The target is peptidase inhibitor family I36 from Nocardia, possibly a single domain of it.

Target sequence: MTSAPATAASFDCPGGTFCGWDGPEGRGAMIVQVDASCVLHDIGNGGVGDRLTSYWNRTGTTVGLYNWTGDYWQLLQSVPDDHRGTLPHDVDNLTDAVSVCD

Starting minibinder sequence: QEIFSDALFRRYERIVERRYPGLEVDLRRAYREHMALSPEERERIAAEARAEIARDGELKALAADLHRLTKGYSAEEQRNLNRAAVVWLLKNR

Co-folded model of the target and the binder:
């Protein structure tokens, strides 16, 4: 059994989506890819939300990154359209949802 | 102090009624009753509500719907309204 070779490419994200990776600067595994539907996308239901380290917002809208506090959704960071980068340490690994059209 | 509009309460109530058919929520009253409690009592009740939300995904989903209705309000305002709504639902559903 063989697998496709790993690529060193960073920030490989389809247009019209929000993408997130478990490594810095769009590297590592893409653990989040959500479409541009104007909803709050709960990403904690697969156990992947606590690994979000870098992102690229290609949705055409402002995206909000949210933490679930146990009784409400708390805004961690607002990401303008077409912004990408690595989350600061105090936001890194805290994101439980991605709110598109935020 | 009444920082939420009647229109917001009515929109939220329609969402609740859709998710829990036959249940009529009075969110303005629920909010007023919750905010009349002491801070210590609100925190005690919130801890109990958090446990129930962890067991019931519909309550978490309602919080996501309310988030959209309360865009532009502070985190504290959103938290207080969400807690009041959830506590009321736990008592009345």
């Amino acid at each position: 059994m063989t697998s496709a070779p790993a690529t060193a490419a960073s920030f490989d994200c389809p247009g019209g989506t929000f993408c997130g990776w478990d490594g810095p600067e769009g590297r590592g595994a893409m653990i989040v890819q959500v479409d541009a539907s104007c909803v709050l996308h709960d990403i904690g239901n697969g156990g992947v939300g606590d690994r979000l380290t870098s992102y690229w917002n290609r949705t055409g809208t402002t995206v909000g990154l949210y933490n679930w506090t146990g009784d409400y959704w708390q805004l961690l960071q607002s990401v303008p359209d077409d912004h990408r980068g690595t989350l600061p340490h105090d936001v890194d690994n805290l994101t439980d949802a991605v709110s598109v059209c935020d | 102090q009444e920082i939420f509009s009647d229109a917001l309460f009515r929109r939220y109530e329609r969402i609740v009624e859709r998710r829990y058919p036959g249940l009529e929520v009075d969110l303005r009253r629920a909010y007023r009753e919750h905010m009349a409690l002491s801070p210590e009592e609100r925190e005690r009740i919130a801890a109990e509500a958090r446990a129930e939300i962890a067991r019931d995904g519909e309550l978490k989903a309602l919080a996501a719907d309310l988030h959209r209705l309360t865009k532009g309000y502070s985190a504290e305002e959103q938290r207080n309204l969400n807690r009041a709504a959830v506590v009321w639902l736990l008592k009345n559903r």

All structures and outcomes here are model predictions, and none has been checked by experiment.

What does R50Q+K60I+R83Q do to the starting binder, our first reference? Predicted binding is much weaker. In the reference, R50 (helix 3) and R83 (helix 5) form salt bridges with target D71, and K60 (helix 4) with target D42. The neutral replacements yield no reliable pose, suggesting that positive charge helps the binder dock on these acidic residues.

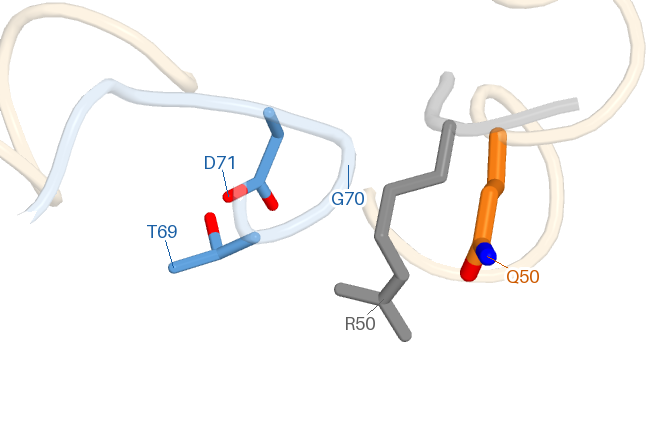
R50Q near target T69, G70 and D71, with the variant overlaid on the earlier pose (old side chain gray, new orange, target blue). These views use one predicted model apiece and draw its polar contacts as dashes; the description keeps to bonds found in a majority of the models.

How does A63E+A64L+R79S fare? The calculation strongly disfavors it and finds no convincing placement. The helix 4 alanines lay against target W68 and L40, and R79 in helix 5 against target Y72. Larger residues may crowd the former patch, while serine may be too short for the latter.

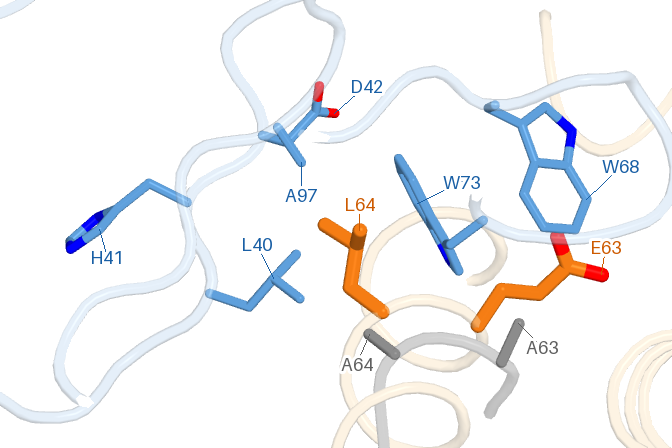
A63E and A64L among target L40, D42, W68 and W73.

What about A64V alone? Predicted binding is essentially unchanged. Valine keeps the contact with target L40 and also reaches target W73, so there seems to be room for a little more bulk. The reference keeps alanine.

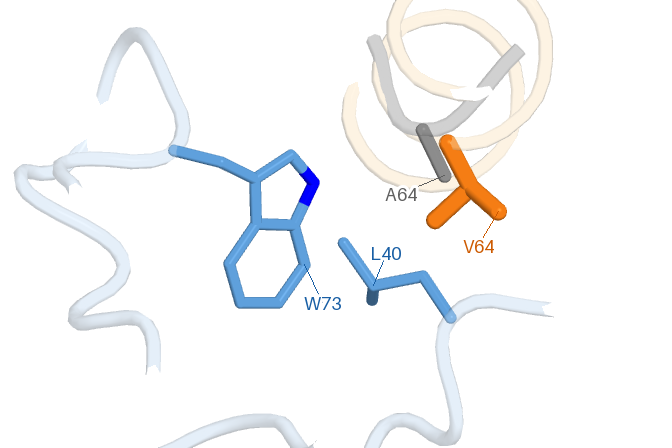
A64V beside target L40 and W73.

What follows from A30L, in helix 2? It gives a better predicted binder and becomes the reference. Neither residue makes lasting contact with the target, so the contacts offer no direct explanation. Elsewhere, binder Q78 takes up contact with target Y72 as binder N82 loses it, hinting at a small adjustment of helix 5.

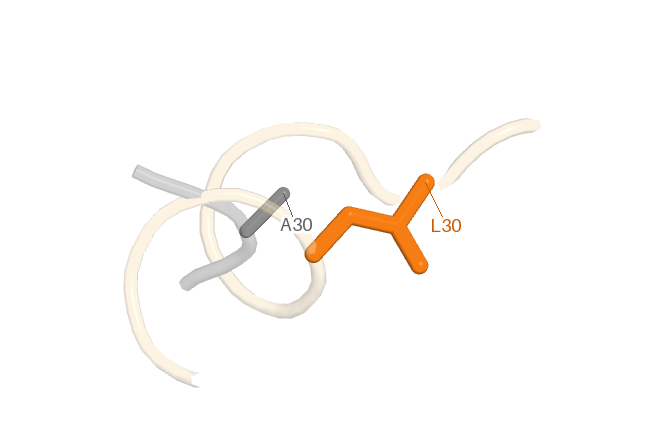
A30L, with no target residue near enough to show.

How does the model judge A63Q+A64I+R79M? This variant is far less likely to bind, by the model, and has no dependable pose. Again the alanines facing target W68 and L40 grow, and binder R79 no longer offers a positive charge near target D71 and Y72. This step cannot separate crowding from lost charge.

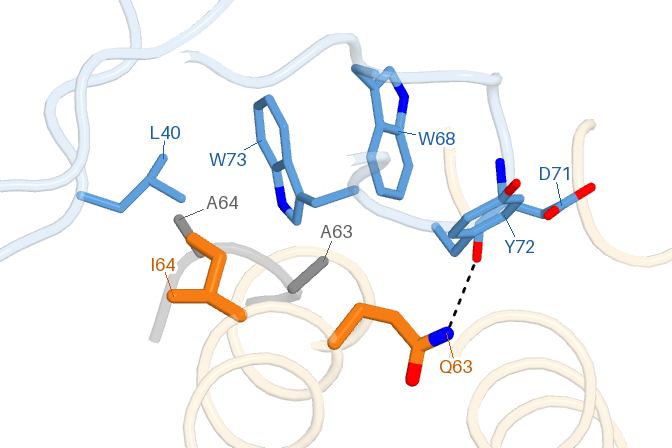
A63Q and A64I near target L40, W68 and W73.

What happens with A46G+A49V+V86F? The calculation favors it, and all three mutations enter the reference. G46 and V49 in helix 3 and F86 in helix 5 only graze target D71, as A46 did. Binder K60 gains a backbone hydrogen bond with target W73, and binder K71 a salt bridge with target D102. The benefit may therefore be indirect, and no single mutation can claim it.

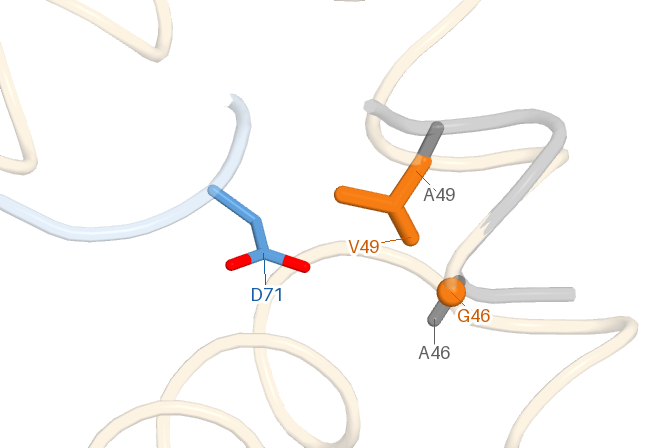
A46G and A49V near target D71.

What is the effect of A63G+R68L+N82H? It is predicted to be very damaging. Glycine gives up alanine's contact with target W68. Leucine cannot supply the hydrogen bonds that binder R68, in helix 4, made to target S99 and the backbone of V100 and C101. In helix 5, histidine loses asparagine's bond to the target D71 backbone. Any of these losses could contribute.

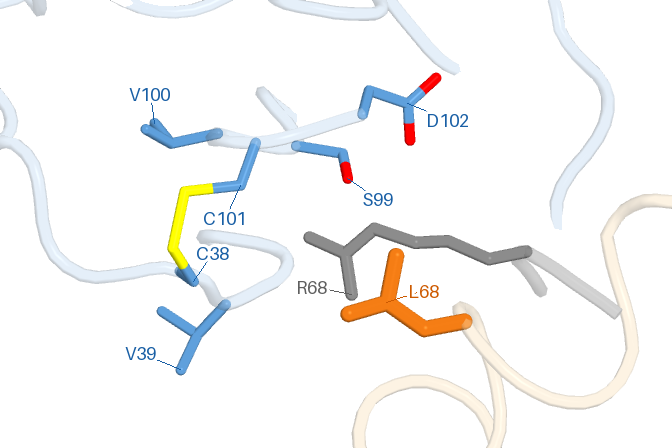
R68L beside target S99, V100, C101 and D102.

How does K60E+R79Q+R83D turn out? Predicted binding is far weaker, with no trustworthy pose. Acids replace the basic residues that paired with target D42 and D71, making repulsion a likely cause. The arginine that rested on target Y72 is also gone.

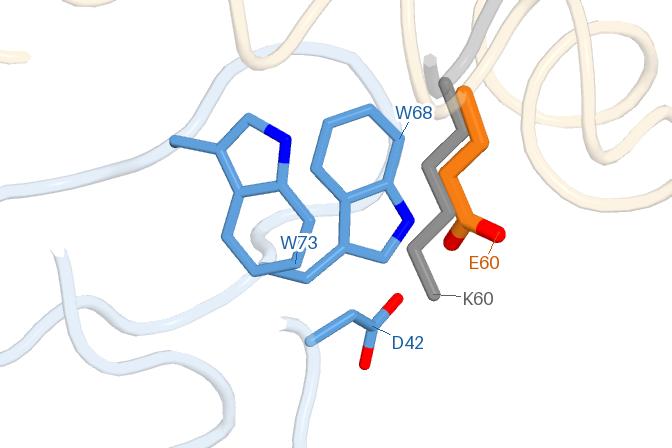
K60E near target D42, W68 and W73, with the variant overlaid on the earlier pose.

What comes of I53M+K60W+R83Y? The result is a much poorer predicted binder. Methionine in helix 3 meets target W68 as isoleucine did. Tryptophan covers target D42, N45, W68 and W73, and tyrosine hydrogen bonds to target D71, but neither retains the old salt bridge. Aromatic contact apparently does not make up for what is lost.

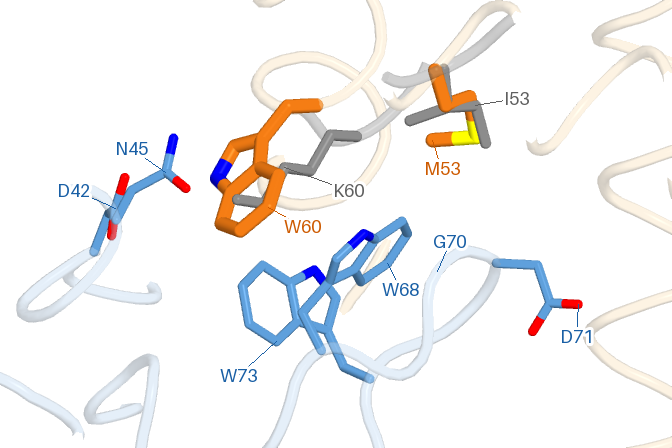
K60W and I53M with target D42, N45, W68 and W73.

How is H67V+A75V+Q78L received? It is heavily disfavored by the calculation, which cannot settle on a pose. Binder H67, in helix 4, lay against target L40 and Y66 while hydrogen bonding to target S99 and D102, a dual role valine cannot fill. That is a plausible cause, though the two helix 5 mutations beside target Y72 may share it.

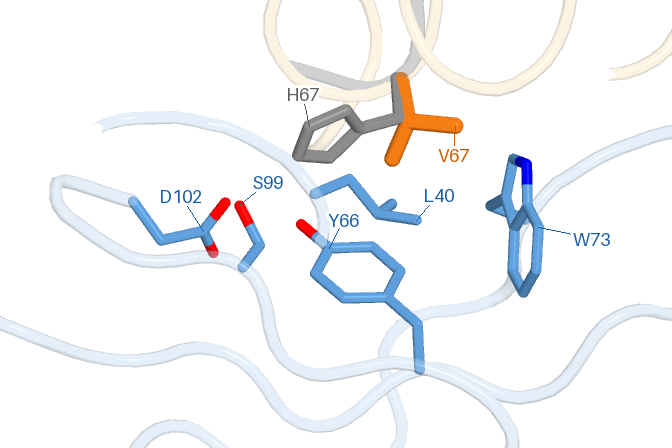
H67V near target L40, Y66, S99 and D102, with the variant overlaid on the earlier pose.

What does G46A+K60V+A75M bring? Predicted binding drops sharply. Valine keeps lysine's contacts with target W68 and W73 but loses the salt bridge to target D42, which again points to the charge. Methionine adds contact with target Y72 and Q74, while alanine loses glycine's faint touch on target D71.

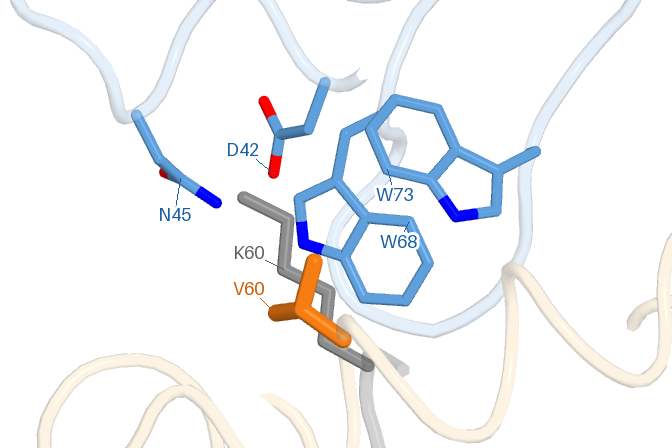
K60V with target D42, N45, W68 and W73.

What about V49A+K71G+R79F? The model rates it less likely to bind. Glycine in helix 4 removes the salt bridge from binder K71 to target D102, and A49 no longer brushes target D71. Phenylalanine lies against target D71 and Y72, but evidently does not offset the accompanying losses.

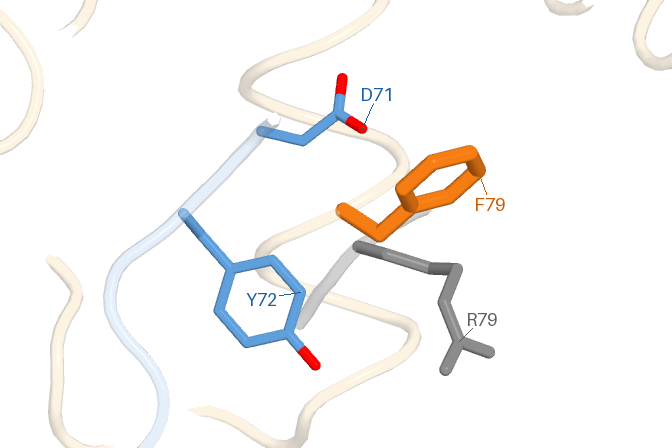
R79F beside target D71 and Y72.

How does R50F+I53V+R83W compare? It is predicted to be highly damaging, and the binder shifts position. Valine still meets target W68, phenylalanine lies on target T69 and G70, and tryptophan hydrogen bonds to target D71. Neither aromatic can replace arginine's salt bridge to D71, which may explain the shift.

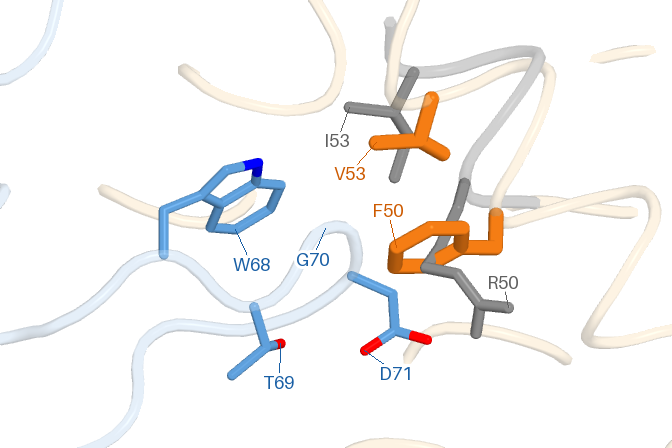
R50F and I53V with target W68, T69, G70 and D71.

What does A75E do alone? It is predicted to be tolerated, without advantage, so the reference stays. Where alanine only skimmed target Y72, glutamate hydrogen bonds to target Y72 and Q74. The cost of taking a charged group out of water may cancel that gain.

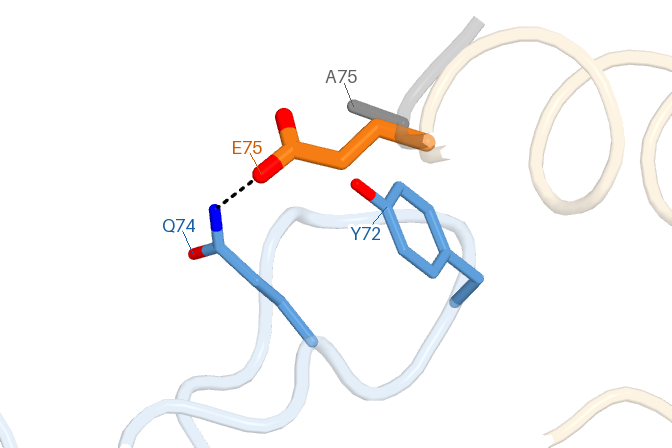
A75E beside target Y72 and Q74.

And the combination A64L+A75E+R79Y? It makes a far poorer predicted binder. Leucine extends from target L40 to W73, tyrosine adds target D71 to arginine's contact with Y72, and glutamate bonds as before, but binder H67 loses target S99. Since A75E alone was neutral, bulk at 64 or the loss of R79 is the likelier cause.

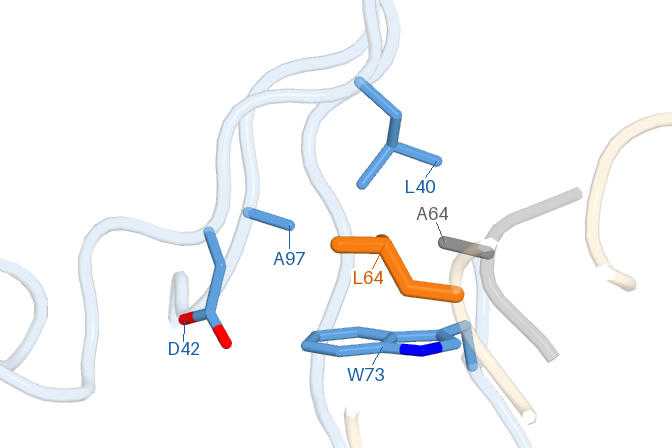
A64L near target L40, D42, W73 and A97.

What changes with A54K, in helix 3? Predicted binding stays about level, and the mutation is not kept. Neither side chain holds a contact with the target, suggesting that extra positive charge does little without a partner in reach.

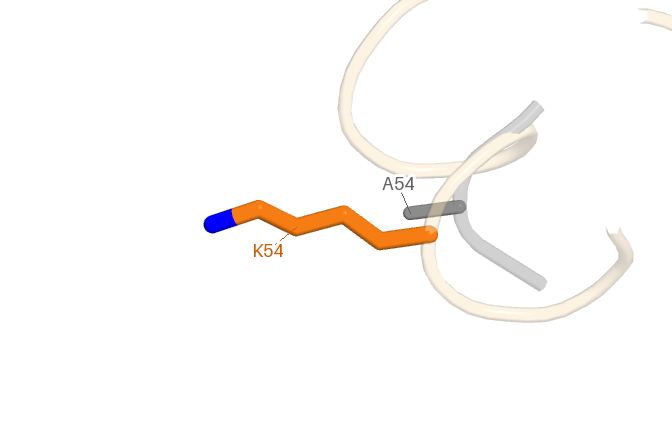
A54K, with no target residue near enough to show.

How does L8M+I53G+R83V perform? Predicted binding is stronger, and this becomes the reference. Position 8, in helix 1, stays off the interface. Glycine trades isoleucine's side-chain contact with target W68 for a backbone hydrogen bond, perhaps by allowing a closer approach. Valine loses the salt bridge to target D71 but still touches it, and binder F86 now rests there too. R83 is thus dispensable in this setting, though the gain belongs to the set.

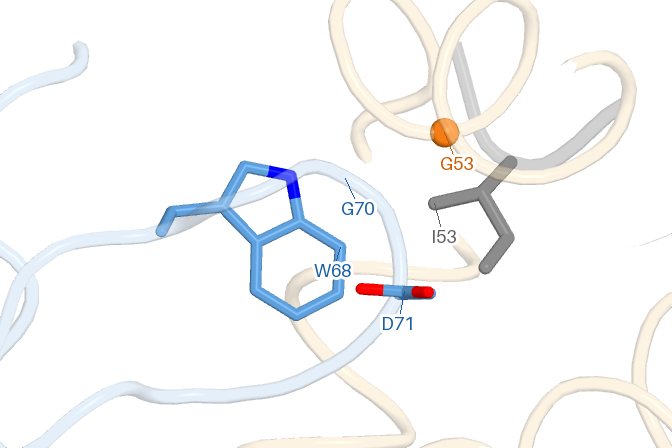
I53G beside target W68, G70 and D71.

What results from G53F+K60W+F86N? The calculation disfavors it, and the binder docks differently. Phenylalanine loses glycine's backbone bond to target W68. Tryptophan leaves target D42 and N45 for target L40, Y66 and S99, while asparagine only grazes target D71 and Y72. The large rings may not fit the earlier arrangement.

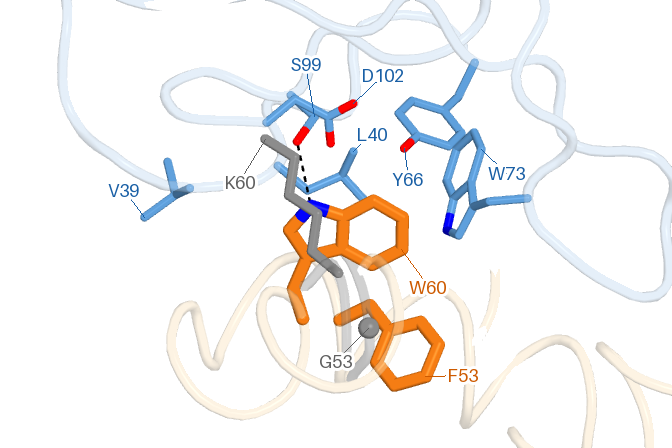
K60W and G53F near target L40, Y66, W73 and S99, with the old binder overlaid on the new pose.

What does R50H+A54E+A75M do? The variant is much less likely to bind, by the model, and its pose moves. Histidine loses arginine's salt bridge and hardly reaches target D71. Glutamate and methionine lose the alanines' contacts with target W68 and G70, and with Y72, respectively. With R83 already gone, losing R50 may be especially costly.

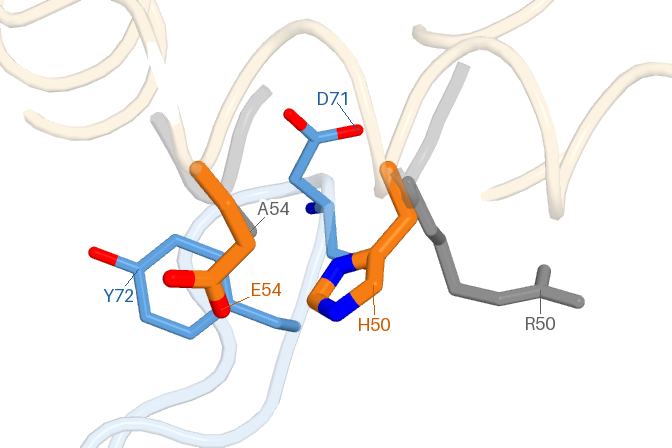
R50H and A54E near target D71 and Y72, with the old binder overlaid on the new pose.

The best design overall carries L8M+A30L+A46G+A49V+I53G+R83V+V86F. It is a far better predicted binder than the start, with a confidently modelled interface.

Final sequence: QEIFSDAMFRRYERIVERRYPGLEVDLRRLYREHMALSPEERERIGAEVRAEGARDGELKALAADLHRLTKGYSAEEQRNLNVAAFVWLLKNR

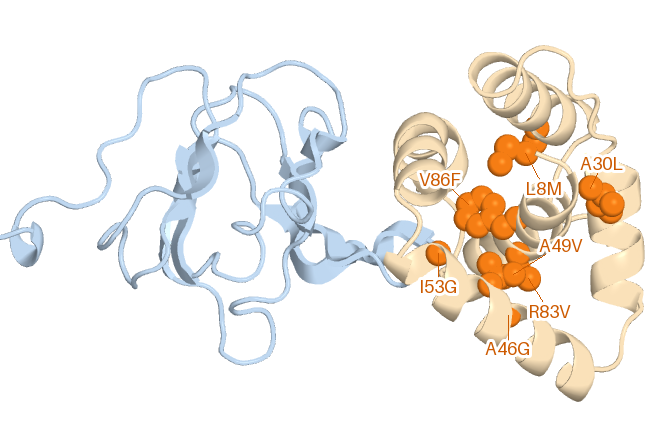
The final complex, with the target pale blue, the binder pale orange and the changed side chains as orange spheres.

The predictions favor basic residues placed against this target's acids: binder K60 at target D42, binder R50 and R79 at target D71, and binder K71 near target D102. Every step that replaced one of them was disfavored, though always alongside other mutations. Binder H67 appears to suit its site by combining ring contact on target L40 and Y66 with hydrogen bonds to Y66, S99 and D102.

Near target W68 and L40, the predictions favor small binder residues: glycine at 53, alanine at 63, and alanine or valine at 64. In helix 5, binder A75, Q78 and R79 cover target Y72, while V83 and F86 lie against target D71 and N82 bonds to its backbone. The calculations argue against acids facing target D42 or D71, aromatics in place of the basic anchors, and bulky side chains at 63 and 64, even when a replacement makes more contact.